The target was a gamma carbonic anhydrase family protein from Desulfitibacter, or possibly one domain of it, and the binder was a nanobody of 114 residues.

Target sequence: MINEFRQSKPDLDHESYIAETGVAIGRVKLGFGSSIWYNAVVRGDINYITIGDHSNVQDNAVLHVGMKHPVEVGDYTSIAHGAVLHGCTIGNYCLVGMNAVVLNGALVGDNCMIGAGTVITQNMVIPVNSLVVGTPGKVVREIKPEELKEIHVFARRYEYLWRKYYSK

Starting nanobody: QVQLVESGGGLVQAGGSLRLSCAASGSTFGIKAMGWYRQAPGKQRELVAAITSEGAINYADSVKGRFTLSRDNAKNTVYLQMNSLKPEDTAVYYCNVWKTTQYWGQGTQVTVSS

Predicted complex (target, then binder):
């Protein structure tokens, strides 16, 4: 479902994918090779949402904004199942784990892995190359080279899947 | 597009103090956070302190109570007051500005001798 909000309509790249039950509303930009999956909600009504190239918003994930807090997601970044991003910034080559929560004003640098179920609290700044776990989230170490490879593989795998099996 | 000018590094004895300064200029509209990272020889760059546009301050656990980050919004400048310095604080300190991407200063050396 792709809906306007107050004369703003989602700008989905010609080579992008939205699943039948995926939702994009209002000020949403979805880049080249990126995807929105089943029951994911990307609602840029009272502020904007940008999602870069080769990124994915997986099943049941929710992206929403605040009046002072847009959402920005970089390139090659995976927002895994059931994750909730509210008014935050996620860099390039990130994996936001299943059911993770990222709150208003939080800034996640490039090459970060946010563990499943992690809560990134308001205005928290996560430096580049971090592994973050827990509630509240804490940087527990630097990401390893093999973990960065995993992030790249996840993003490429989701793009391959929709291009080959799901796109119209 | 954002230029960063760092100052205030140097050599100091353990227990001493230094004050770092970083001024941002150029396209400074929309800055989301400013702060300091450091990198010791053989280690990865780590966050020291950052202040968000809303005024929230994030400190590394290793510097809490010893370092104080402050900001002059009119000058787009952040200051890192470093007290009770230890040899393990020895590193190159980088100014960092977060906008749509991150901008980095050239780094200033801080050396704490015992």
């Amino acid at each position: 479902m792709i809906n306007e909000f107050r004369q703003s309509k989602p700008d989905l790249d010609h080579e992008s994918y939205i699943a039948e039950t995926g939702v994009a509303i209002g000020r949403v930009k979805l880049g080249f090779g990126s995807s929105i999956w089943y029951n994911a909600v990307v609602r840029g009504d009272i502020n904007y949402i940008t999602i870069g190239d080769h990124s994915n918003v997986q099943d049941n994930a929710v992206l929403h904004v605040g009046m002072k807090h847009p959402v920005e997601v970089g390139d090659y970044t995976s927002i895994a199942h059931g994750a909730v991003l509210h008014g935050c910034t996620i860099g390039n080559y990130c994996l936001v784990g299943m059911n993770a929560v990222v709150l208003n004003g939080a800034l996640v640098g490039d090459n970060c892995m946010i563990g499943a179920g992690t809560v990134i609290t308001q205005n928290m700044v996560i430096p580049v190359n971090s592994l973050v776990v827990g509630t509240p989230g804490k940087v527990v170490r630097e990401i390893k080279p093999e973990e960065l490879k995993e992030i790249h593989v996840f993003a490429r795998r989701y793009e391959y899947l929709w291009r080959k099996y799901y796109s119209k | 597009q954002v230029q960063l000018v760092e100052s205030g590094g140097g050599l100091v004895q353990a227990g001493g103090s230094l004050r770092l300064s970083c001024a941002a200029s150029g396209s400074t509209f929309g800055i989301k956070a400013m702060g300091w990272y450091r990198q010791a020889p053989g280690k990865q760059r780590e966050l020291v302190a950052a202040i968000t546009s809303e005024g929230a301050i994030n400190y590394a656990d290793s510097v809490k109570g010893r370092f104080t980050l402050s900001r002059d919004n009119a000058k787009n400048t952040v200051y890192l007051q470093m007290n009770s310095l230890k040899p393990e604080d020895t590193a190159v300190y980088y100014c960092n500005v977060w906008k749509t991407t991150q901008y980095w200063g050239q780094g200033t050396q801080v050396t704490v001798s015992s």

The site was a patch of loops and strands where nonpolar target residues (L107, V125, P127) lay among polar ones (H69, E72, N123, E142). The starting nanobody met it with all three CDR loops and with framework residues Y37, Q44 and L47. Numbering ran sequentially along each chain, not by an antibody scheme. Every structure was predicted and every binding outcome inferred from those predictions, with nothing measured.

## Trial 1: A33L/A56Y

In the starting nanobody, A33 in CDR1 only grazed the target's L107, and A56 in CDR2 rested against the target's N123. Replacing them with leucine and tyrosine was computed to be favorable, and this design became the current lead.

L33 reached the target's L107 and V125, while Y56 stayed against N123. The binder's Y37 gained contact with V128, including a hydrogen bond to its backbone, although K32 and N58 lost hydrogen bonds to T89 and the N123 backbone, respectively. The larger side chains may have filled space that alanine left open, but their contributions could not be separated.

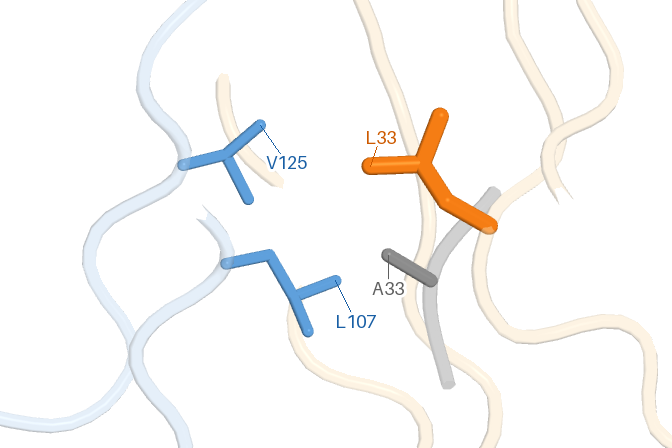
A33L beside the target's L107 and V125, with the old side chain gray, the new one orange and target residues blue. Throughout, dashed lines are the polar contacts of just the one model drawn; the text follows the consensus of the predictions, so the two can differ.

## Trial 2: L33Y/E54D

The current lead's L33 touched the target's L107 and V125, and its E54, in CDR2, hydrogen-bonded to the target's H69. With tyrosine and aspartate in their places, the variant came out far behind in the prediction.

Y33 kept L107 but lost V125, D54 hardly reached H69, and the binder's Y37 let go of V128. Aspartate's shorter reach or the ring's bulk could have been responsible.

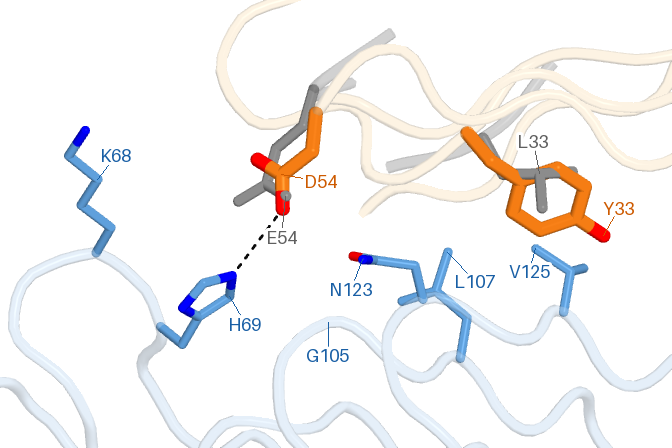
L33Y/E54D with the target's H69, L107, N123 and V125.

## Trial 3: L33I/E54N

The same positions changed again, with isoleucine for the leucine against L107 and V125, and asparagine for the glutamate bonded to H69. The result was a large predicted loss.

The nanobody could not be placed reliably, so there were no new contacts to read. Isoleucine branches nearer the backbone than leucine, and asparagine is shorter than glutamate and uncharged; either difference might have mattered.

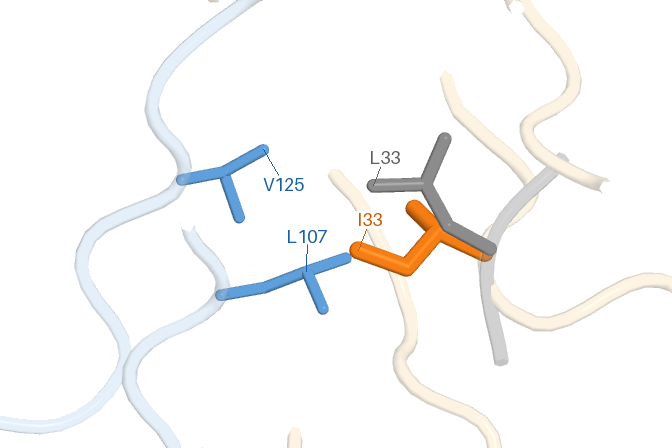
L33I near the target's L107 and V125.

## Trial 4: K32Y/L33E

In CDR1, K32 formed a salt bridge with the target's E72 and leaned on T89, while L33 met L107 and V125. Changing them to tyrosine and glutamate was computed to be strongly unfavorable.

No dependable binding geometry emerged. The pair removed the positive partner of E72 and put a negative charge beside nonpolar side chains, both plausible costs.

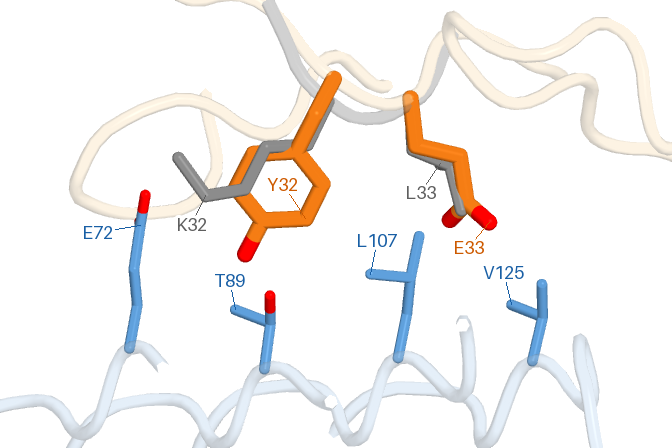
K32Y/L33E laid onto the earlier design's pose, with the target's E72, T89, L107 and V125.

## Trial 5: K32T/L33I

Here threonine replaced the lysine paired with the target's E72, and isoleucine replaced the leucine against L107 and V125. This design fell well behind the current lead in the prediction.

Its position on the target was uncertain. Threonine could not form the salt bridge, though isoleucine at 33 might also have contributed.

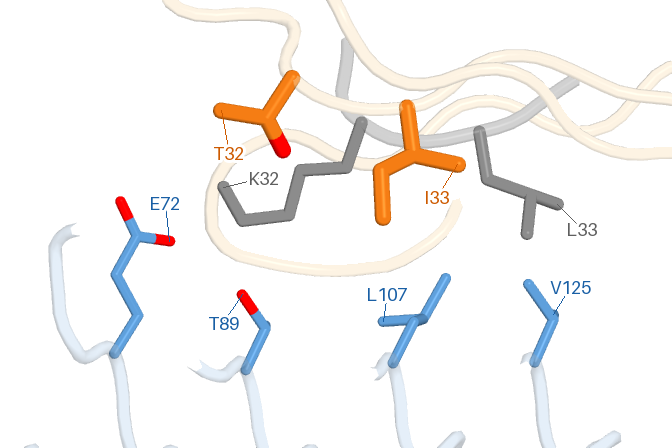
K32T/L33I among the target's E72, T89, L107 and V125.

## Trial 6: L33A/N58F

L33, touching the target's L107 and V125, returned to alanine, and N58 in CDR2, which also touched V125, became phenylalanine. The pair gave a predicted gain and became the current lead, retaining Y56.

A33 again only brushed L107, and F58 made no consistent target contact. Elsewhere in the binder, K32 shifted from T89 to L107, W98 left T89 and G91 and gained V125, and T100 formed a hydrogen bond to E72. The new side chains' own contacts did not explain the gain, which may have come from this resettling. Leucine at 33 was evidently dispensable in this setting.

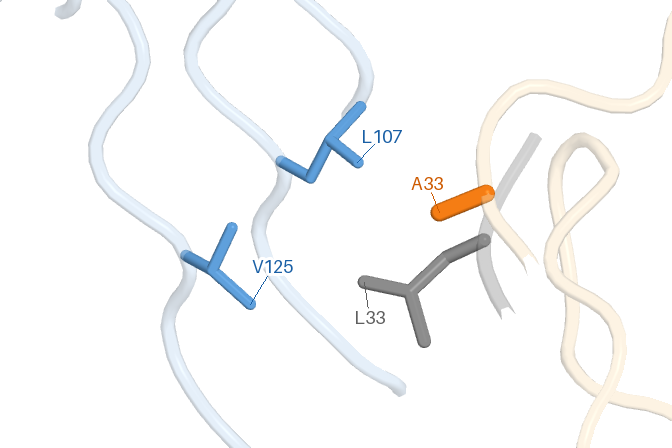
L33A next to the target's L107 and V125.

## Trial 7: K32R/W98Y

The binder's K32 now paired with E72 and touched L107, while W98 in CDR3 covered the target's L107, G109 and V125. Arginine and tyrosine at these positions produced a large predicted loss.

The prediction did not settle on a trustworthy complex. Arginine kept the positive charge and tyrosine kept an aromatic ring, so shape may have mattered at one or both positions.

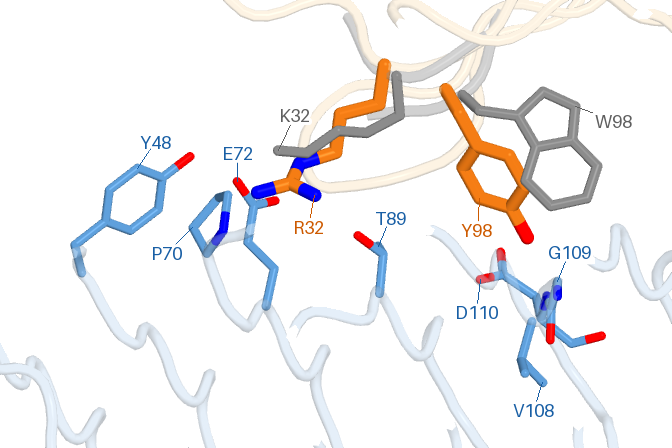
K32R/W98Y laid onto the earlier design's pose, near the target's E72, T89, V108 and G109.

## Trial 8: A33K/T101R

A33 sat at the edge of contact with the target's L107, and T101 in CDR3 hydrogen-bonded to the target's N92 and D110. Introducing lysine and arginine was computed to be highly unfavorable.

No reliable placement was found. Arginine might seem a natural partner for D110, but both replacements put long, charged side chains where small ones had been, and either could have crowded the interface.

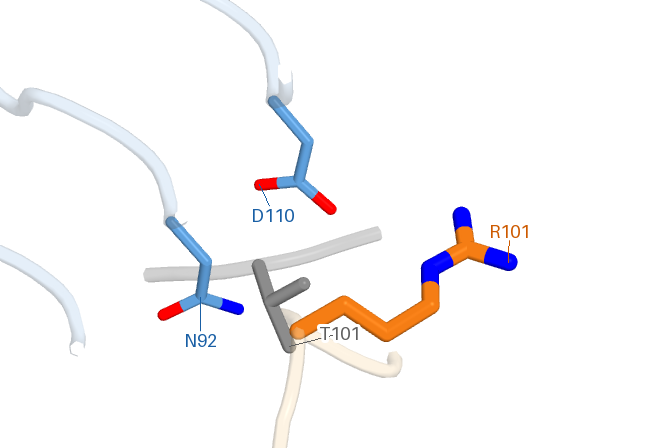
T101R with the target's N92 and D110.

## Trial 9: E54D

The binder's E54, which lay against the target's H69 and hydrogen-bonded to it, was the only residue changed. The aspartate variant came out far behind in the prediction.

The binding geometry became uncertain. Since aspartate kept the charge and lacked just one methylene group, glutamate's reach toward H69 probably mattered. This replacement might also have sufficed to cause the loss in trial 2.

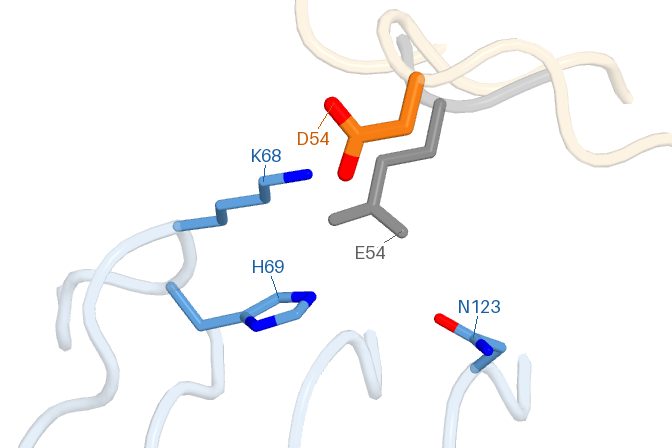
E54D beside the target's K68, H69 and N123.

## Trial 10: E54Q/T101L

Glutamine replaced E54, the partner of the target's H69, and leucine replaced T101, the partner of N92 and D110. A large predicted loss followed.

Again the complex could not be modelled with confidence. Glutamine preserved length but not charge, and leucine had no hydroxyl for hydrogen bonding. With both changed, the need for a charge at 54 remained unproven.

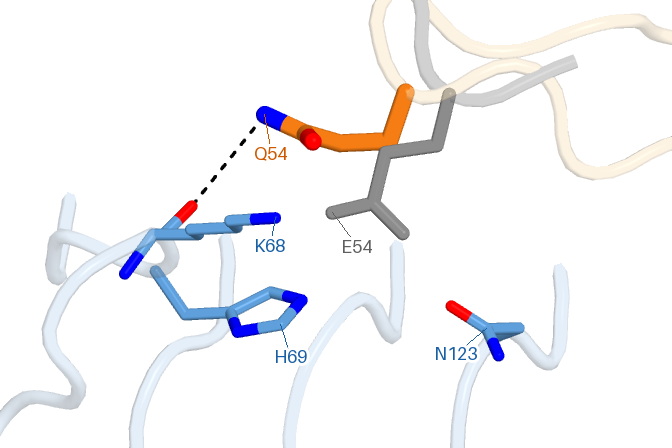
E54Q beside the target's K68, H69 and N123.

## Trial 11: Y56F/K99S

In the current lead, Y56 lay against the target's N123 and hydrogen-bonded to it, while K99 in CDR3 only skimmed E72 and T89. Phenylalanine and serine there were computed to be strongly unfavorable.

F56 stayed against N123 without the hydrogen bond, and S99 had no lasting target contact. The binder's W98 picked up V108, but T100 lost its hold on E72 and V73. The missing tyrosine hydroxyl, a shift in CDR3, or both could have accounted for the loss.

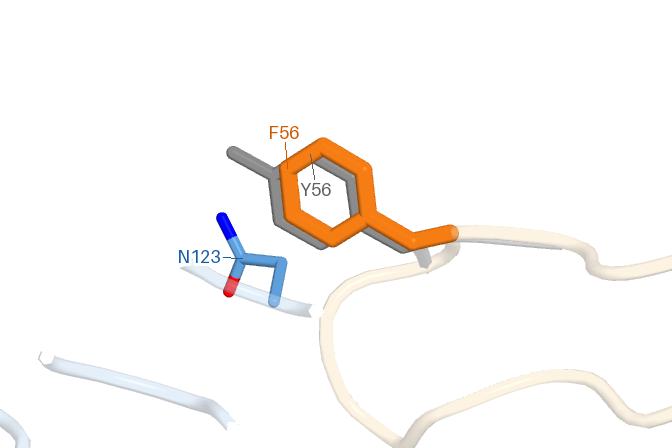
Y56F against the target's N123.

## Trial 12: W98Q

The binder's W98, whose large ring system covered the target's L107, G109 and V125, was replaced with glutamine. This variant came out ahead in the prediction and became the current lead.

Q98 traded those contacts for a hydrogen bond to the target's V108 backbone. The binder's T52 gained contact with L107, and the backbone of its Q102 bonded to D110. A slimmer, polar side chain probably satisfied an exposed backbone group while letting nearby residues settle closer.

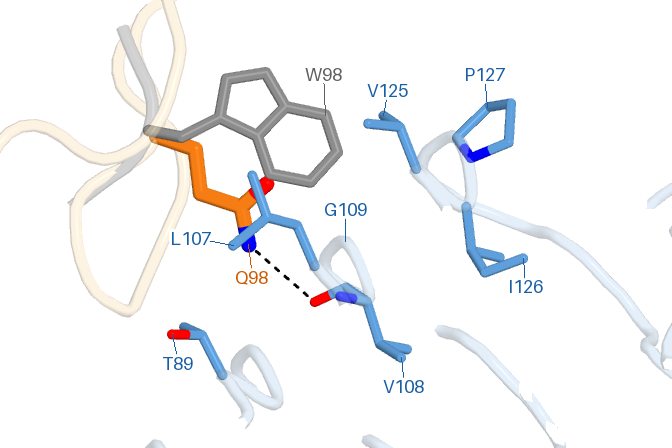
W98Q among the target's L107, V108, G109 and V125.

## Trial 13: F58M/T101I

By this point the binder's F58 rested on the target's V125, and T101 still hydrogen-bonded to N92 and D110. Methionine and isoleucine in their places brought a large predicted loss.

M58 kept contact with V125, whereas I101 touched N92 but lost the hydrogen bonds. Isoleucine branches like threonine but lacks its hydroxyl, making position 101 the likelier cause, though it was not tested alone.

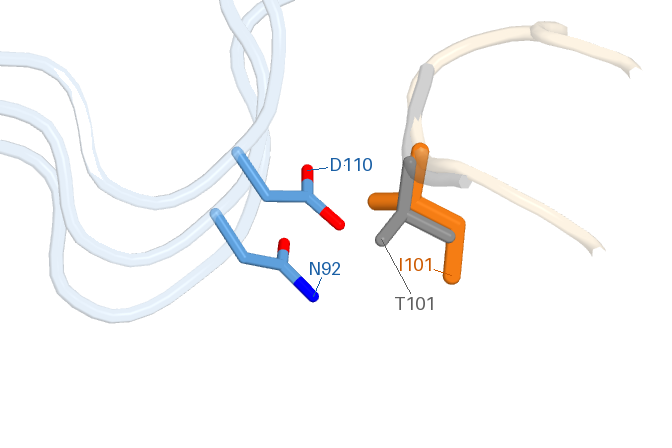
T101I with the target's N92 and D110.

## Trial 14: E54N/Y56G

In CDR2, E54 hydrogen-bonded to the target's H69, and Y56 both touched and bonded to N123. With asparagine and glycine, the design finished far behind in the prediction.

It had no well-defined position on the target. Shortening one side chain and removing the other probably weakened this loop's hold, and glycine may also have made it more flexible.

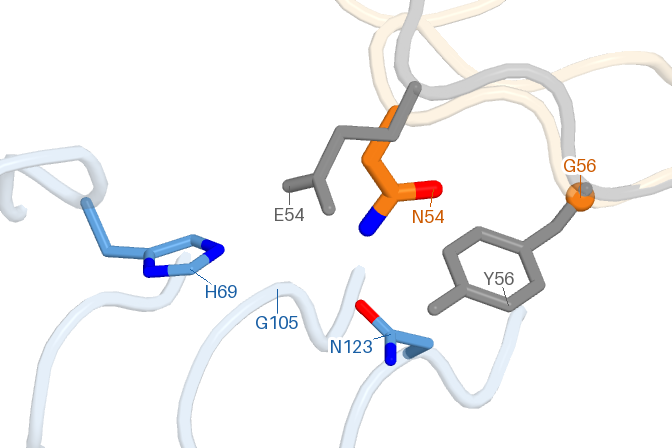
E54N/Y56G laid onto the earlier design's pose, with the target's H69, G105 and N123.

## Trial 15: K32I/Q102N

The binder's K32 paired with E72 and touched L107, while Q102 in CDR3 lay against V128 and bonded to D110 through its backbone. Changing them to isoleucine and asparagine was computed to be highly unfavorable.

The placement was unreliable. Asparagine could in principle have kept a backbone bond, so the missing salt bridge was the more obvious suspect, although reduced reach toward V128 could not be excluded.

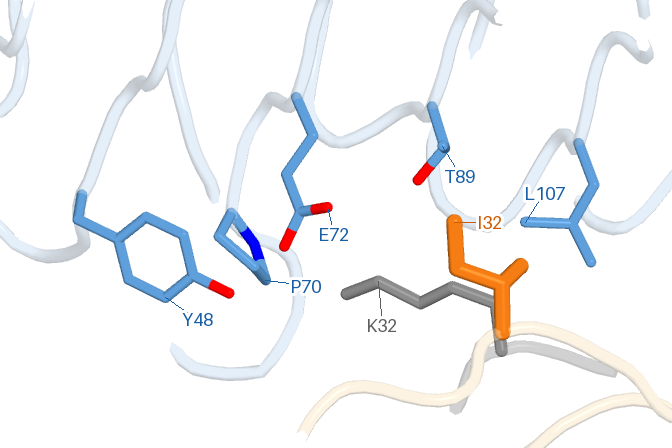
K32I laid onto the earlier design's pose, near the target's E72, T89 and L107.

## The final design

The best design came from trial 12 and carried A56Y/N58F/W98Q relative to the start. It came out far ahead of the starting nanobody in the prediction, with a confidently modelled interface.

Final nanobody: QVQLVESGGGLVQAGGSLRLSCAASGSTFGIKAMGWYRQAPGKQRELVAAITSEGYIFYADSVKGRFTLSRDNAKNTVYLQMNSLKPEDTAVYYCNVQKTTQYWGQGTQVTVSS

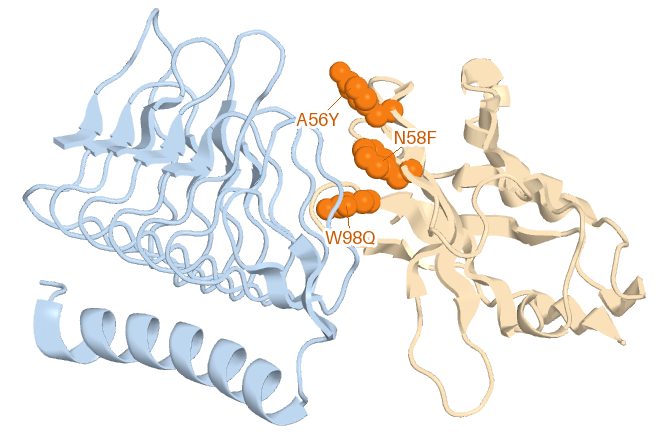
The final complex, with the target pale blue, the binder pale orange and side chains that differ from the start as orange spheres.

## What the target wanted

The predictions favored a binder with well-placed polar side chains around a nonpolar patch. Single replacements gave the clearest evidence: glutamate over aspartate at 54, reaching the target's H69, and glutamine over tryptophan at 98, bonding to the V108 backbone. Paired replacements suggested keeping lysine at 32 for E72, tyrosine at 56 for N123, and threonine at 101 for N92 and D110.

The binder's T100 and Q44 added hydrogen bonds to E72 and E142, and its Q102 backbone bonded to D110. Its T52 and F58 covered L107 and V125, while framework residues Y37, L47 and W104 covered P127 and V128. Position 33 accommodated alanine or leucine.

The predictions argued against shortening E54 and, less directly, against replacing K32, removing the hydroxyl at 56 or 101, or putting charged, aromatic or beta-branched residues at 33. Even conservative replacements were risky where the modelled contact seemed to depend on a side chain's exact reach.